# Reviewing a minibinder against a YdhG-like domain

The target is a YdhG-like domain-containing protein from the Patescibacteria group, and the sequence used may be just one domain of it.

Target sequence: MNNDLKAKLGDKWLVFNKLHQFILSLSPEMECRLCTVYVRYMLGNNIIAVVYFRGKFVSSCQLDVGFAFKGKPKNHSFINAKYMNYPNINYSIKLKNSNDITKKLTDIIKSMIILNPSKKSYAK

The starting binder, a 93-residue miniprotein: NEDESIDIDELEDLRSDFISSMEKSGFLDIFESKGVSKFEVVDFFNDKFDSIIDYLETNGLDSISKSDVYPFLKKLFYKLEELLEEAEKKKKQ

Predicted complex (target, then binder):
């Protein structure tokens, strides 16, 4: 994955790799899949993120990143991700370079990501 | 035809419409009830469309003929049916 993806990403590699290493750091069980225009991150059967690096979503940015958040983050840079049309991905942020990945941003992402989701049924 | 070709924007709209339709109809839930992750189904579907679009962009093309799109769609849905049938066989065993 790394060498082929690095070649595909070109100038975007720096911002992508910084984000990629951050998402992997959330859990040692984090799994990712390289798709044609995005990398998808899952923890078990639960979607965590989709990182678009090509296609129409990135026409004005380097990456467009969708997350499965537990609610609306308190950060104005996140927008509703309905346009991505990916199940459970509800908020997104456009990243123009690696400097956009700040501790403030990563702290918000950590607080909003569901790392150990309970599949609770209240039909009891 | 009406014009015999589908451009990249139309392909992306079609992809988006199919994903929305599968979600609204409960089709993705059927895969999950059979033990197949809906995210694998969505990734599979996206990859097929995105591969066509990437091929067109890489080769400086802006459209694909409808005569090529219809067989592609048929193969896509036959493959989705196969995944569902295989999942049903595993549950019965």
């Amino acid at each position: 994955m790394n060498n082929d993806l690095k070649a595909k990403l070109g100038d975007k590699w720096l911002v992508f790799n910084k984000l990629h290493q951050f998402i992997l750091s959330l859990s040692p069980e984090m799994e990712c899949r390289l798709c044609t225009v995005y990398v998808r991150y899952m923890l078990g059967n639960n979607i965590i993120a989709v990182v678009y690096f090509r296609g129409k979503f990135v026409s004005s940015c380097q990456l467009d990143v969708g997350f499965a958040f537990k609610g609306k983050p308190k950060n104005h840079s996140f927008i509703n991700a309905k346009y991505m049309n990916y199940p459970n991905i509800n908020y997104s942020i456009k990243l123009k370079n690696s400097n956009d990945i700040t501790k403030k941003l990563t702290d918000i992402i950590k607080s909003m990501i569901i790392l150990n989701p309970s599949k609770k049924s209240y039909a009891k | 035809n009406e014009d015999e070709s589908i451009d990249i924007d139309e392909l992306e709209d079609l992809r988006s419409d199919f994903i929305s339709s599968m979600e609204k109809s409960g089709f993705l839930d059927i895969f999950e009830s059979k033990g197949v992750s809906k995210f694998e189904v969505v990734d599979f579907f996206n990859d097929k469309f995105d591969s066509i679009i990437d091929y067109l962009e890489t080769n400086g093309l802006d459209s694909i003929s409808k005569s090529d799109v219809y067989p592609f769609l048929k193969k896509l849905f036959y493959k989705l049916e196969e995944l569902l049938e295989e999942a049903e066989k595993k549950k019965k065993q």

The target's site combines strand residues, including R33, Y38, R40, M42 and I47, with loops at C35–V37, R54–F57 and N85–N88. The starting binder lays helix 3 across the strands and neighboring loops, while its helix 1 meets target K56, N85 and P87.

All structures and outcomes here are computed, so they describe how good an interface looks in prediction and have not been checked by experiment. Each candidate is built on and compared with the template, the best design up to that point.

## 1. D43→R and S51→I

Replacing binder D43 with arginine and S51 with isoleucine is predicted to destabilize the complex severely. In the template, D43 forms a salt bridge with target R40, hydrogen-bonds to Y38 and Y86, and lies against C35, while binder S51 hydrogen-bonds to target T36. The candidate has no reliable bound arrangement. Arginine would bring positive charge up against target R40, and isoleucine has no hydroxyl to offer T36, so either could contribute. Neither is kept.

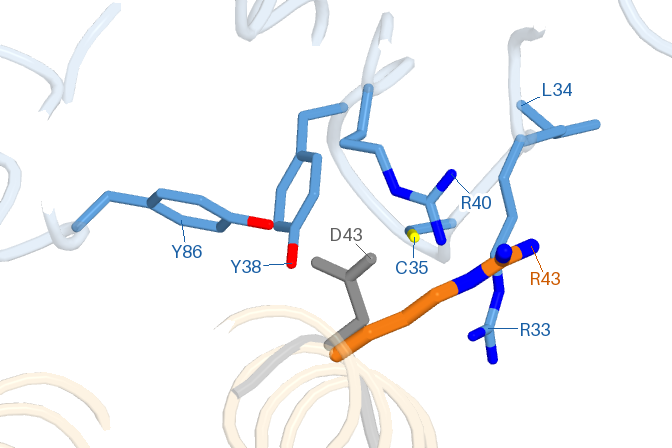
D43→R laid onto the template's pose near target R33, Y38, R40 and Y86, with the old side chain gray, the new one orange and target residues blue. Here and below, any dashes link polar atoms that lie close in one sampled model; the discussion ignores those that don't recur across predictions.

## 2. S37→V

S37→V, in a binder loop, is predicted to be very harmful and is dropped. The serine only grazes target M42, yet with valine the binder no longer docks convincingly. So faint a contact does not explain the result. One possibility is that a side chain branched close to the backbone distorts the loop leading into helix 3.

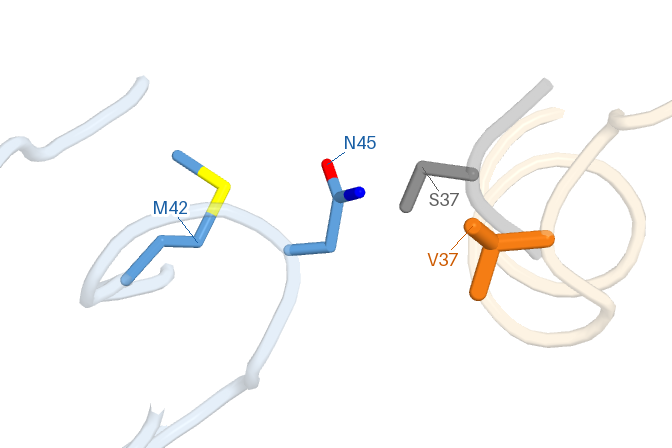
Binder S37→V beside target M42 and N45.

## 3. E23→R and D43→E

The binder pair E23→R and D43→E is predicted to be strongly destabilizing, so the template stands. E23 had rested on target P87, and D43 had engaged target Y38, R40 and Y86; the candidate's placement is too uncertain to assign new contacts. Glutamate preserves the charge at 43 but adds a methylene group, which may push the carboxylate past its partners. The charge reversal at 23 prevents a firm attribution.

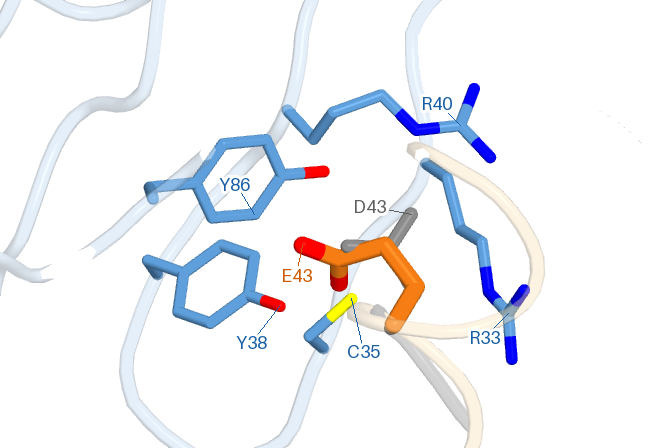
D43→E overlaid on the template's pose among target R33, C35, Y38, R40 and Y86.

## 4. E40→D

Shortening binder E40 to aspartate is predicted to stabilize the complex. Old and new residues alike form salt bridges with target R33 and R40, and the hydrogen bond from binder S51 to target T36 is lost, so the gain is not obvious from the contacts. A shorter acid has less flexibility to give up on binding and may seat the helix better against the arginines. Consistent with a small adjustment, binder D43 now also pairs with target R33. This candidate becomes the template.

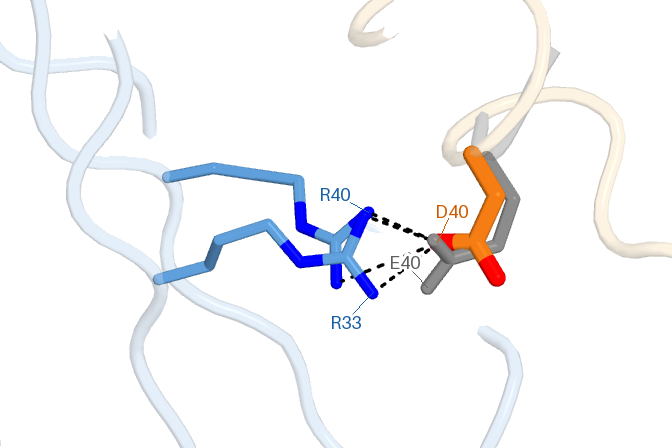
Binder E40→D facing target R33 and R40.

## 5. E23→I and D43→G

A large loss of stability is predicted when binder E23 becomes isoleucine and D43 becomes glycine, and both replacements are discarded. No dependable pose emerges. Isoleucine could in principle cover target P87 as E23 does. Glycine, however, removes the side chain that links the target's arginines and tyrosines, and it tends to weaken helices, making it the likelier cause.

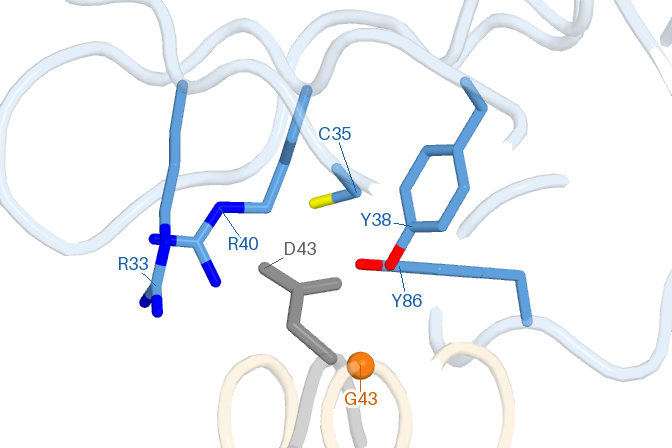
D43→G with target R33, C35, Y38, R40 and Y86 around it.

## 6. D43→I and N46→V

Together, D43→I and N46→V in binder helix 3 are predicted to do serious harm. Both original residues hydrogen-bond to target Y38 as well as lying against it, and without them the binder finds no well-defined position. The hydrocarbon side chains can supply neither these bonds nor a countercharge for target R33 and R40, which suggests that this patch needs polar partners. The template is unchanged.

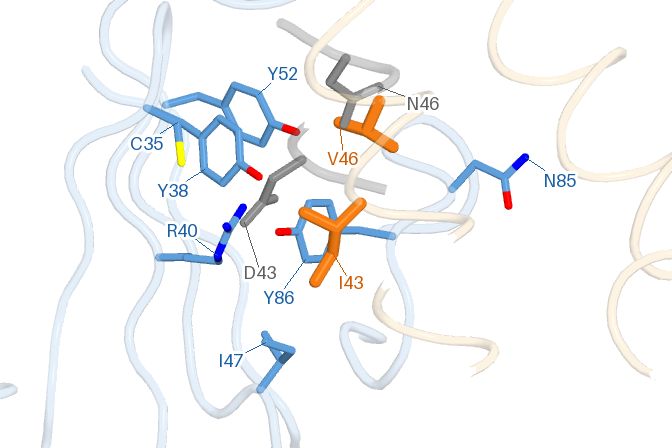
Binder D43→I and N46→V near target Y38, R40, Y52 and Y86.

## 7. F39→W

Enlarging binder F39 to tryptophan is predicted to be harmless, with no clear benefit. Phenylalanine sits against a largely hydrophobic patch formed by target M42, I47, Y86 and P87. Tryptophan covers the same residues, reaches target N88 and adds a hydrogen bond to the backbone of P87. The patch appears to have room for a larger ring, but the extra contacts bring no net gain, and F39 stays.

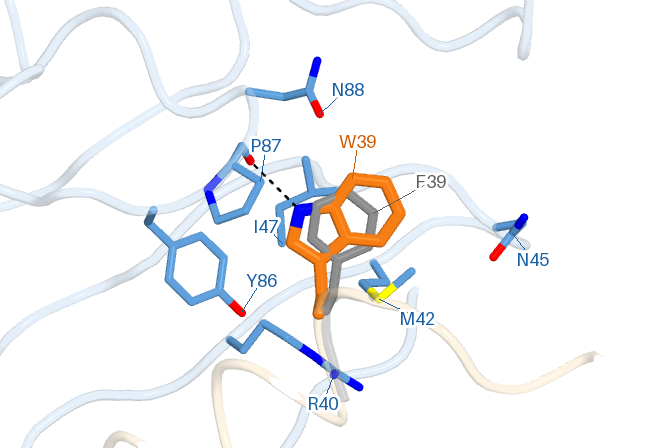
F39→W against target M42, I47, Y86, P87 and N88.

## 8. S37→A and F39→H

With S37→A and F39→H in the binder, the prediction is a less stable complex, and neither is carried forward. Alanine brushes target N45 where serine brushed M42. Histidine touches target M42, N45 and Y86 but gives up I47 and P87, plausibly because a smaller, more polar ring suits the patch less well.

The surroundings shift too. Binder K38 gains contact with target P87 and binder D43 with target R40, while binder E23 leaves P87. The salt bridges from binder E12 to target K56 and from binder D40 to target R33 disappear. The two replacements' shares cannot be separated.

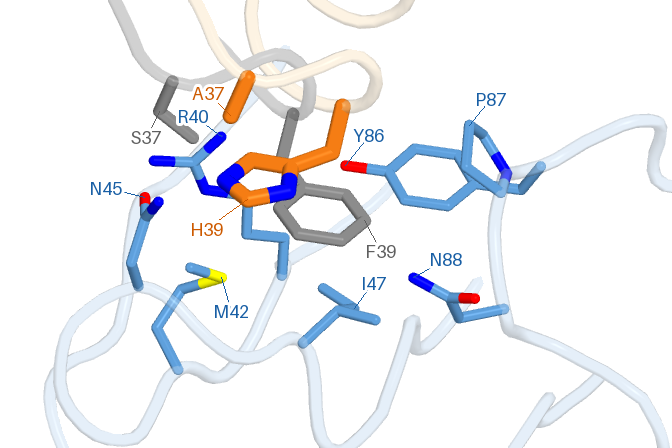
Binder F39→H and S37→A near target M42, N45, I47, Y86 and P87.

## 9. E23→R and D43→R

Arginine in place of both binder E23 and D43 is predicted to be highly damaging. The contacts of E23 with target P87 and of D43 with the arginines and tyrosines give way to an unresolved pose. Repulsion from target R33 and R40 is a reasonable inference, and it agrees with candidate 1, although each test of R43 includes another replacement. Both acids stay in the template.

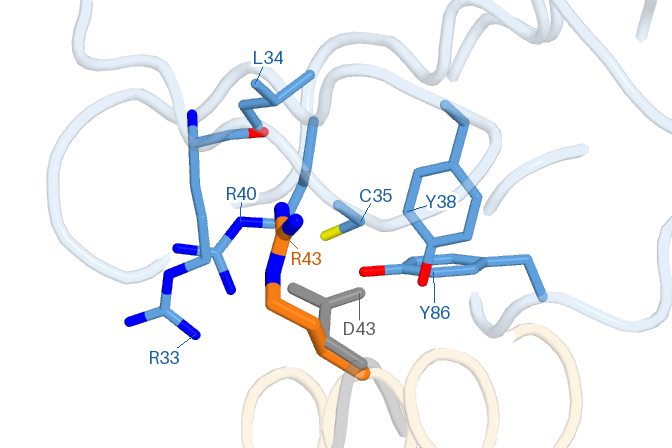
D43→R superimposed on the template's pose beside target R33, Y38, R40 and Y86.

## 10. F39→M

On its own, binder F39→M is predicted to destabilize the complex greatly and is set aside. Methionine still meets target M42, I47, Y86 and P87 and even reaches N88, while binder E23 loses touch with P87. These contacts say little about why the penalty is so large. Since tryptophan is tolerated, the patch probably favors a broad, rigid aromatic face over a flexible hydrophobic chain.

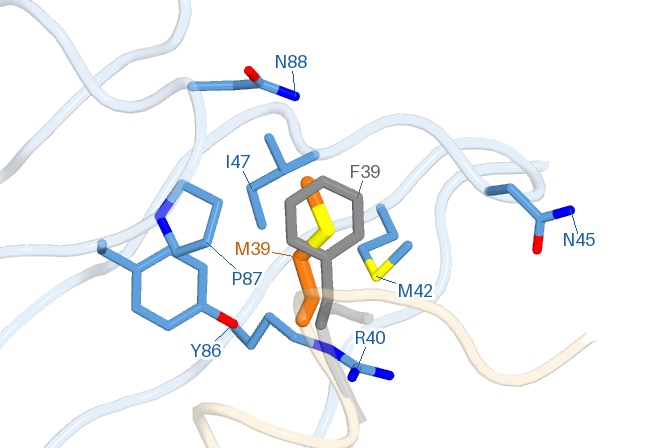
F39→M alongside target M42, I47, Y86, P87 and N88.

## 11. E12→R

Reversing the charge in binder helix 1 with E12→R is predicted to be harmful. Arginine still lies along target K56 but cannot form the glutamate's salt bridge, and a hydrogen bond from binder S16 to target N85 also goes. Placing like charges together probably loosens this edge of the interface. E12 is retained.

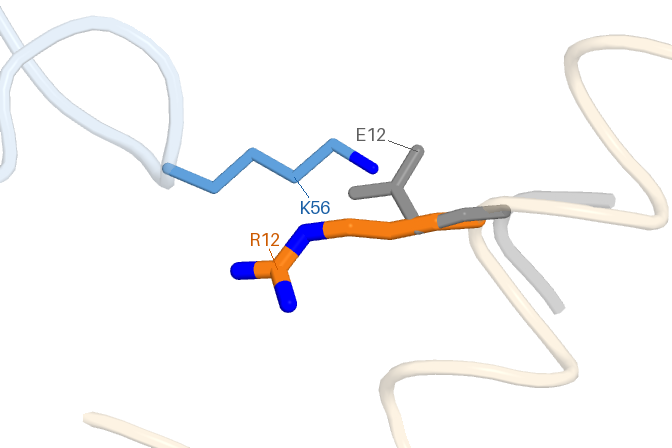
Binder E12→R next to target K56.

## 12. D40→W and D43→Q

Combining binder D40→W with D43→Q is predicted to cost the complex a great deal of stability. Each aspartate had paired with target R33 and R40, and the candidate has no credible docked structure. Glutamine can hydrogen-bond and tryptophan can stack against arginine, but here they apparently cannot stand in for the short, charged side chains. Neither replacement is adopted.

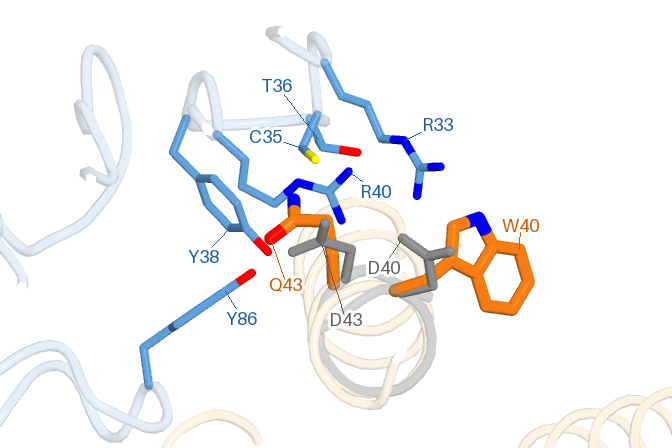
D43→Q and D40→W placed on the template's pose near target R33, T36, Y38, R40 and Y86.

## 13. D43→W

Binder D43→W alone is predicted to be severely harmful, so aspartate remains. Its salt bridges to target R33 and R40 and hydrogen bonds to Y38 and Y86 are replaced by no trustworthy interface. This shows that a change at 43 is enough to upset the modelled complex. Tryptophan is both bulky and uncharged; taken with the other replacements here, the result suggests a need for an acid of just the right length.

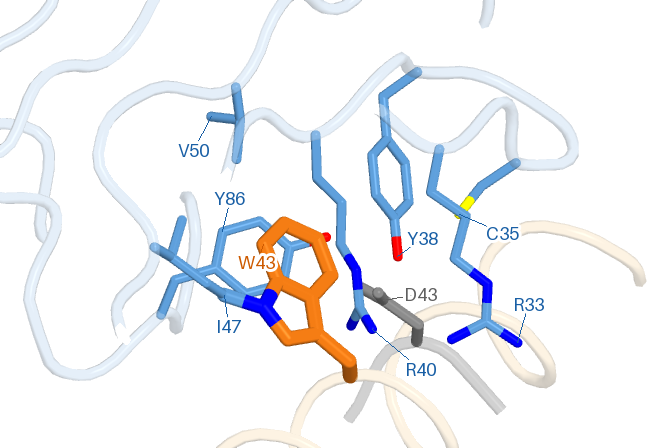
D43→W amid target R33, C35, Y38, R40, I47 and Y86.

## 14. E12→V and F39→V

Valines at binder E12 and F39 are predicted to destabilize the complex sharply and are not kept. The binder's position becomes uncertain. V12 cannot form a salt bridge with target K56, and V39 is probably too small to span target M42, I47, Y86 and P87. The latter fits an aromatic preference at 39, though this pair does not isolate it.

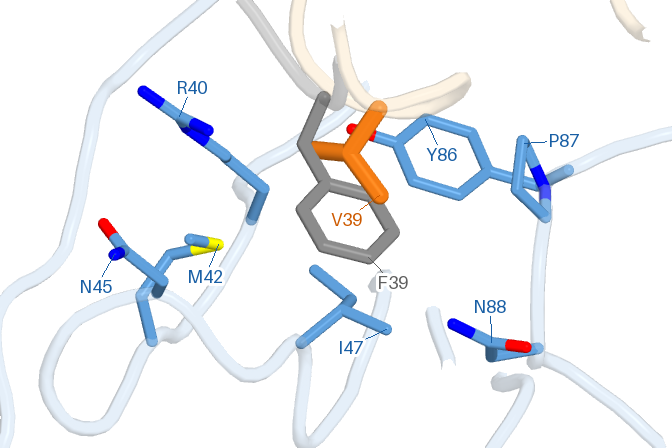
F39→V opposite target M42, I47, Y86 and P87.

## 15. D50→F and L83→M

The binder replacements D50→F and L83→M are together predicted to be helpful, and both enter the template. D50 had lain against target T36 and V37 without a charged partner. Phenylalanine keeps those contacts and extends to target Y38 and Y52, likely burying hydrophobic surface that aspartate suited poorly. Position 83, in binder helix 4, has no consistent target contact before or after.

Helix 1 also adjusts: binder D9 takes over from E12 in the salt bridge to target K56, and binder R15 hydrogen-bonds to the backbone of target M84. F50 offers the more direct explanation, but an effect of M83 on the binder's fold cannot be excluded.

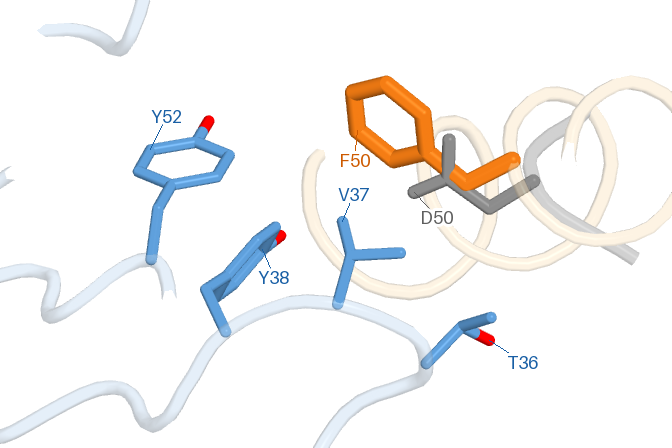
Binder D50→F beside target T36, V37, Y38 and Y52.

## 16. I19→L

Exchanging binder I19 for leucine is predicted to destabilize the complex. Isoleucine rests against target N85, whereas leucine makes only glancing contact. The two have the same size but branch at different points, so shape probably accounts for the difference. The template keeps I19.

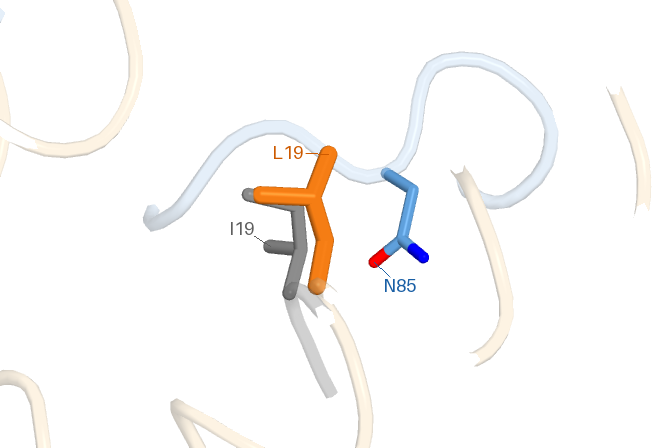
Binder I19→L next to target N85.

## 17. D40→Q

For binder D40→Q, the predicted harm is large, and the replacement is dropped. The aspartate's salt bridges to target R33 and R40 are forfeited, and no convincing complex forms. Glutamine is about as long as the original glutamate, which did support docking. That comparison points to negative charge as the main requirement at 40, with length a refinement.

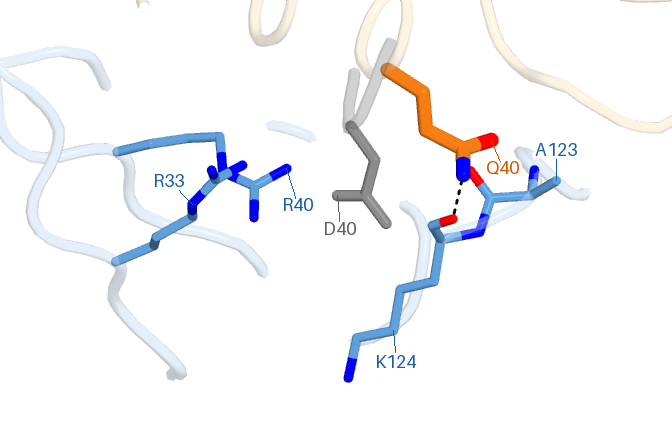
Binder D40→Q near target R33, R40, A123 and K124.

## 18. E23→M and S51→K

Introducing E23→M and S51→K into the binder is predicted to leave stability about where it is. Methionine rests on target P87 as glutamate did, and lysine lies against target T36, which serine only skimmed. Both positions seem tolerant, though offsetting effects are possible. With no clear advantage, the template is retained.

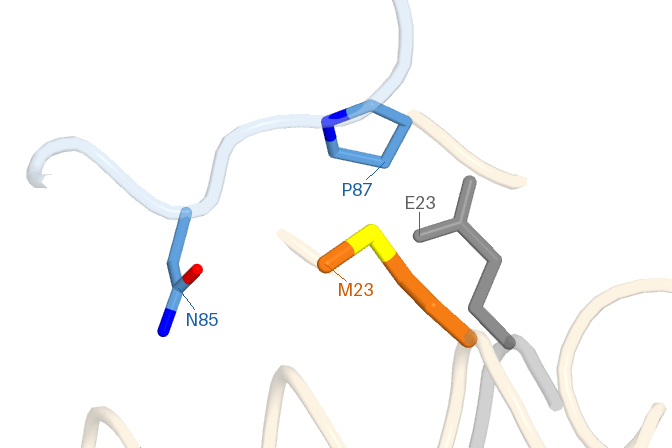
Binder E23→M near target N85 and P87.

## The resulting design and what the target favors

The best design overall is candidate 15, carrying E40→D, D50→F and L83→M. It is predicted to form a more stable complex than the starting binder, and its interface is modelled with confidence.

Final sequence: NEDESIDIDELEDLRSDFISSMEKSGFLDIFESKGVSKFDVVDFFNDKFFSIIDYLETNGLDSISKSDVYPFLKKLFYKLEEMLEEAEKKKKQ

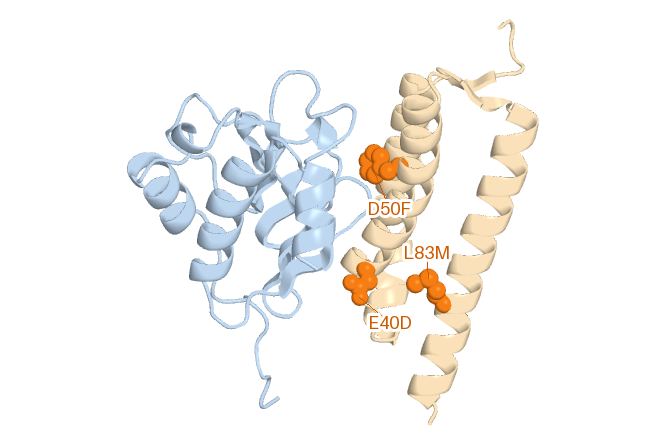
The final complex, with the target pale blue, the binder pale orange and side chains that differ from the start shown as orange spheres.

The predictions favor an acidic center on binder helix 3, flanked by aromatic rings. Positions 40 and 43 face target R33 and R40 and do best as aspartate, with D43 also hydrogen-bonding to target Y38 and Y86. Binder 39 needs phenylalanine or tryptophan over target M42, I47, Y86 and P87. Phenylalanine at binder 50, tested only alongside M83, suits the surface formed by target T36, V37, Y38 and Y52.

Around these, the favored design keeps binder N46 bonded to target Y38, D47 to target T36 and D54 to target R54. Helix 1 supplies an acid near target K56 and meets target N85 through S16, I19 and S20. Binder 23 and 51 appear to allow more freedom.

The predictions argue against removing the charge at binder 40, replacing D43, or putting a small, polar or flexible side chain at 39. They also disfavor arginine at 12, leucine at 19 and valine in the loop at 37.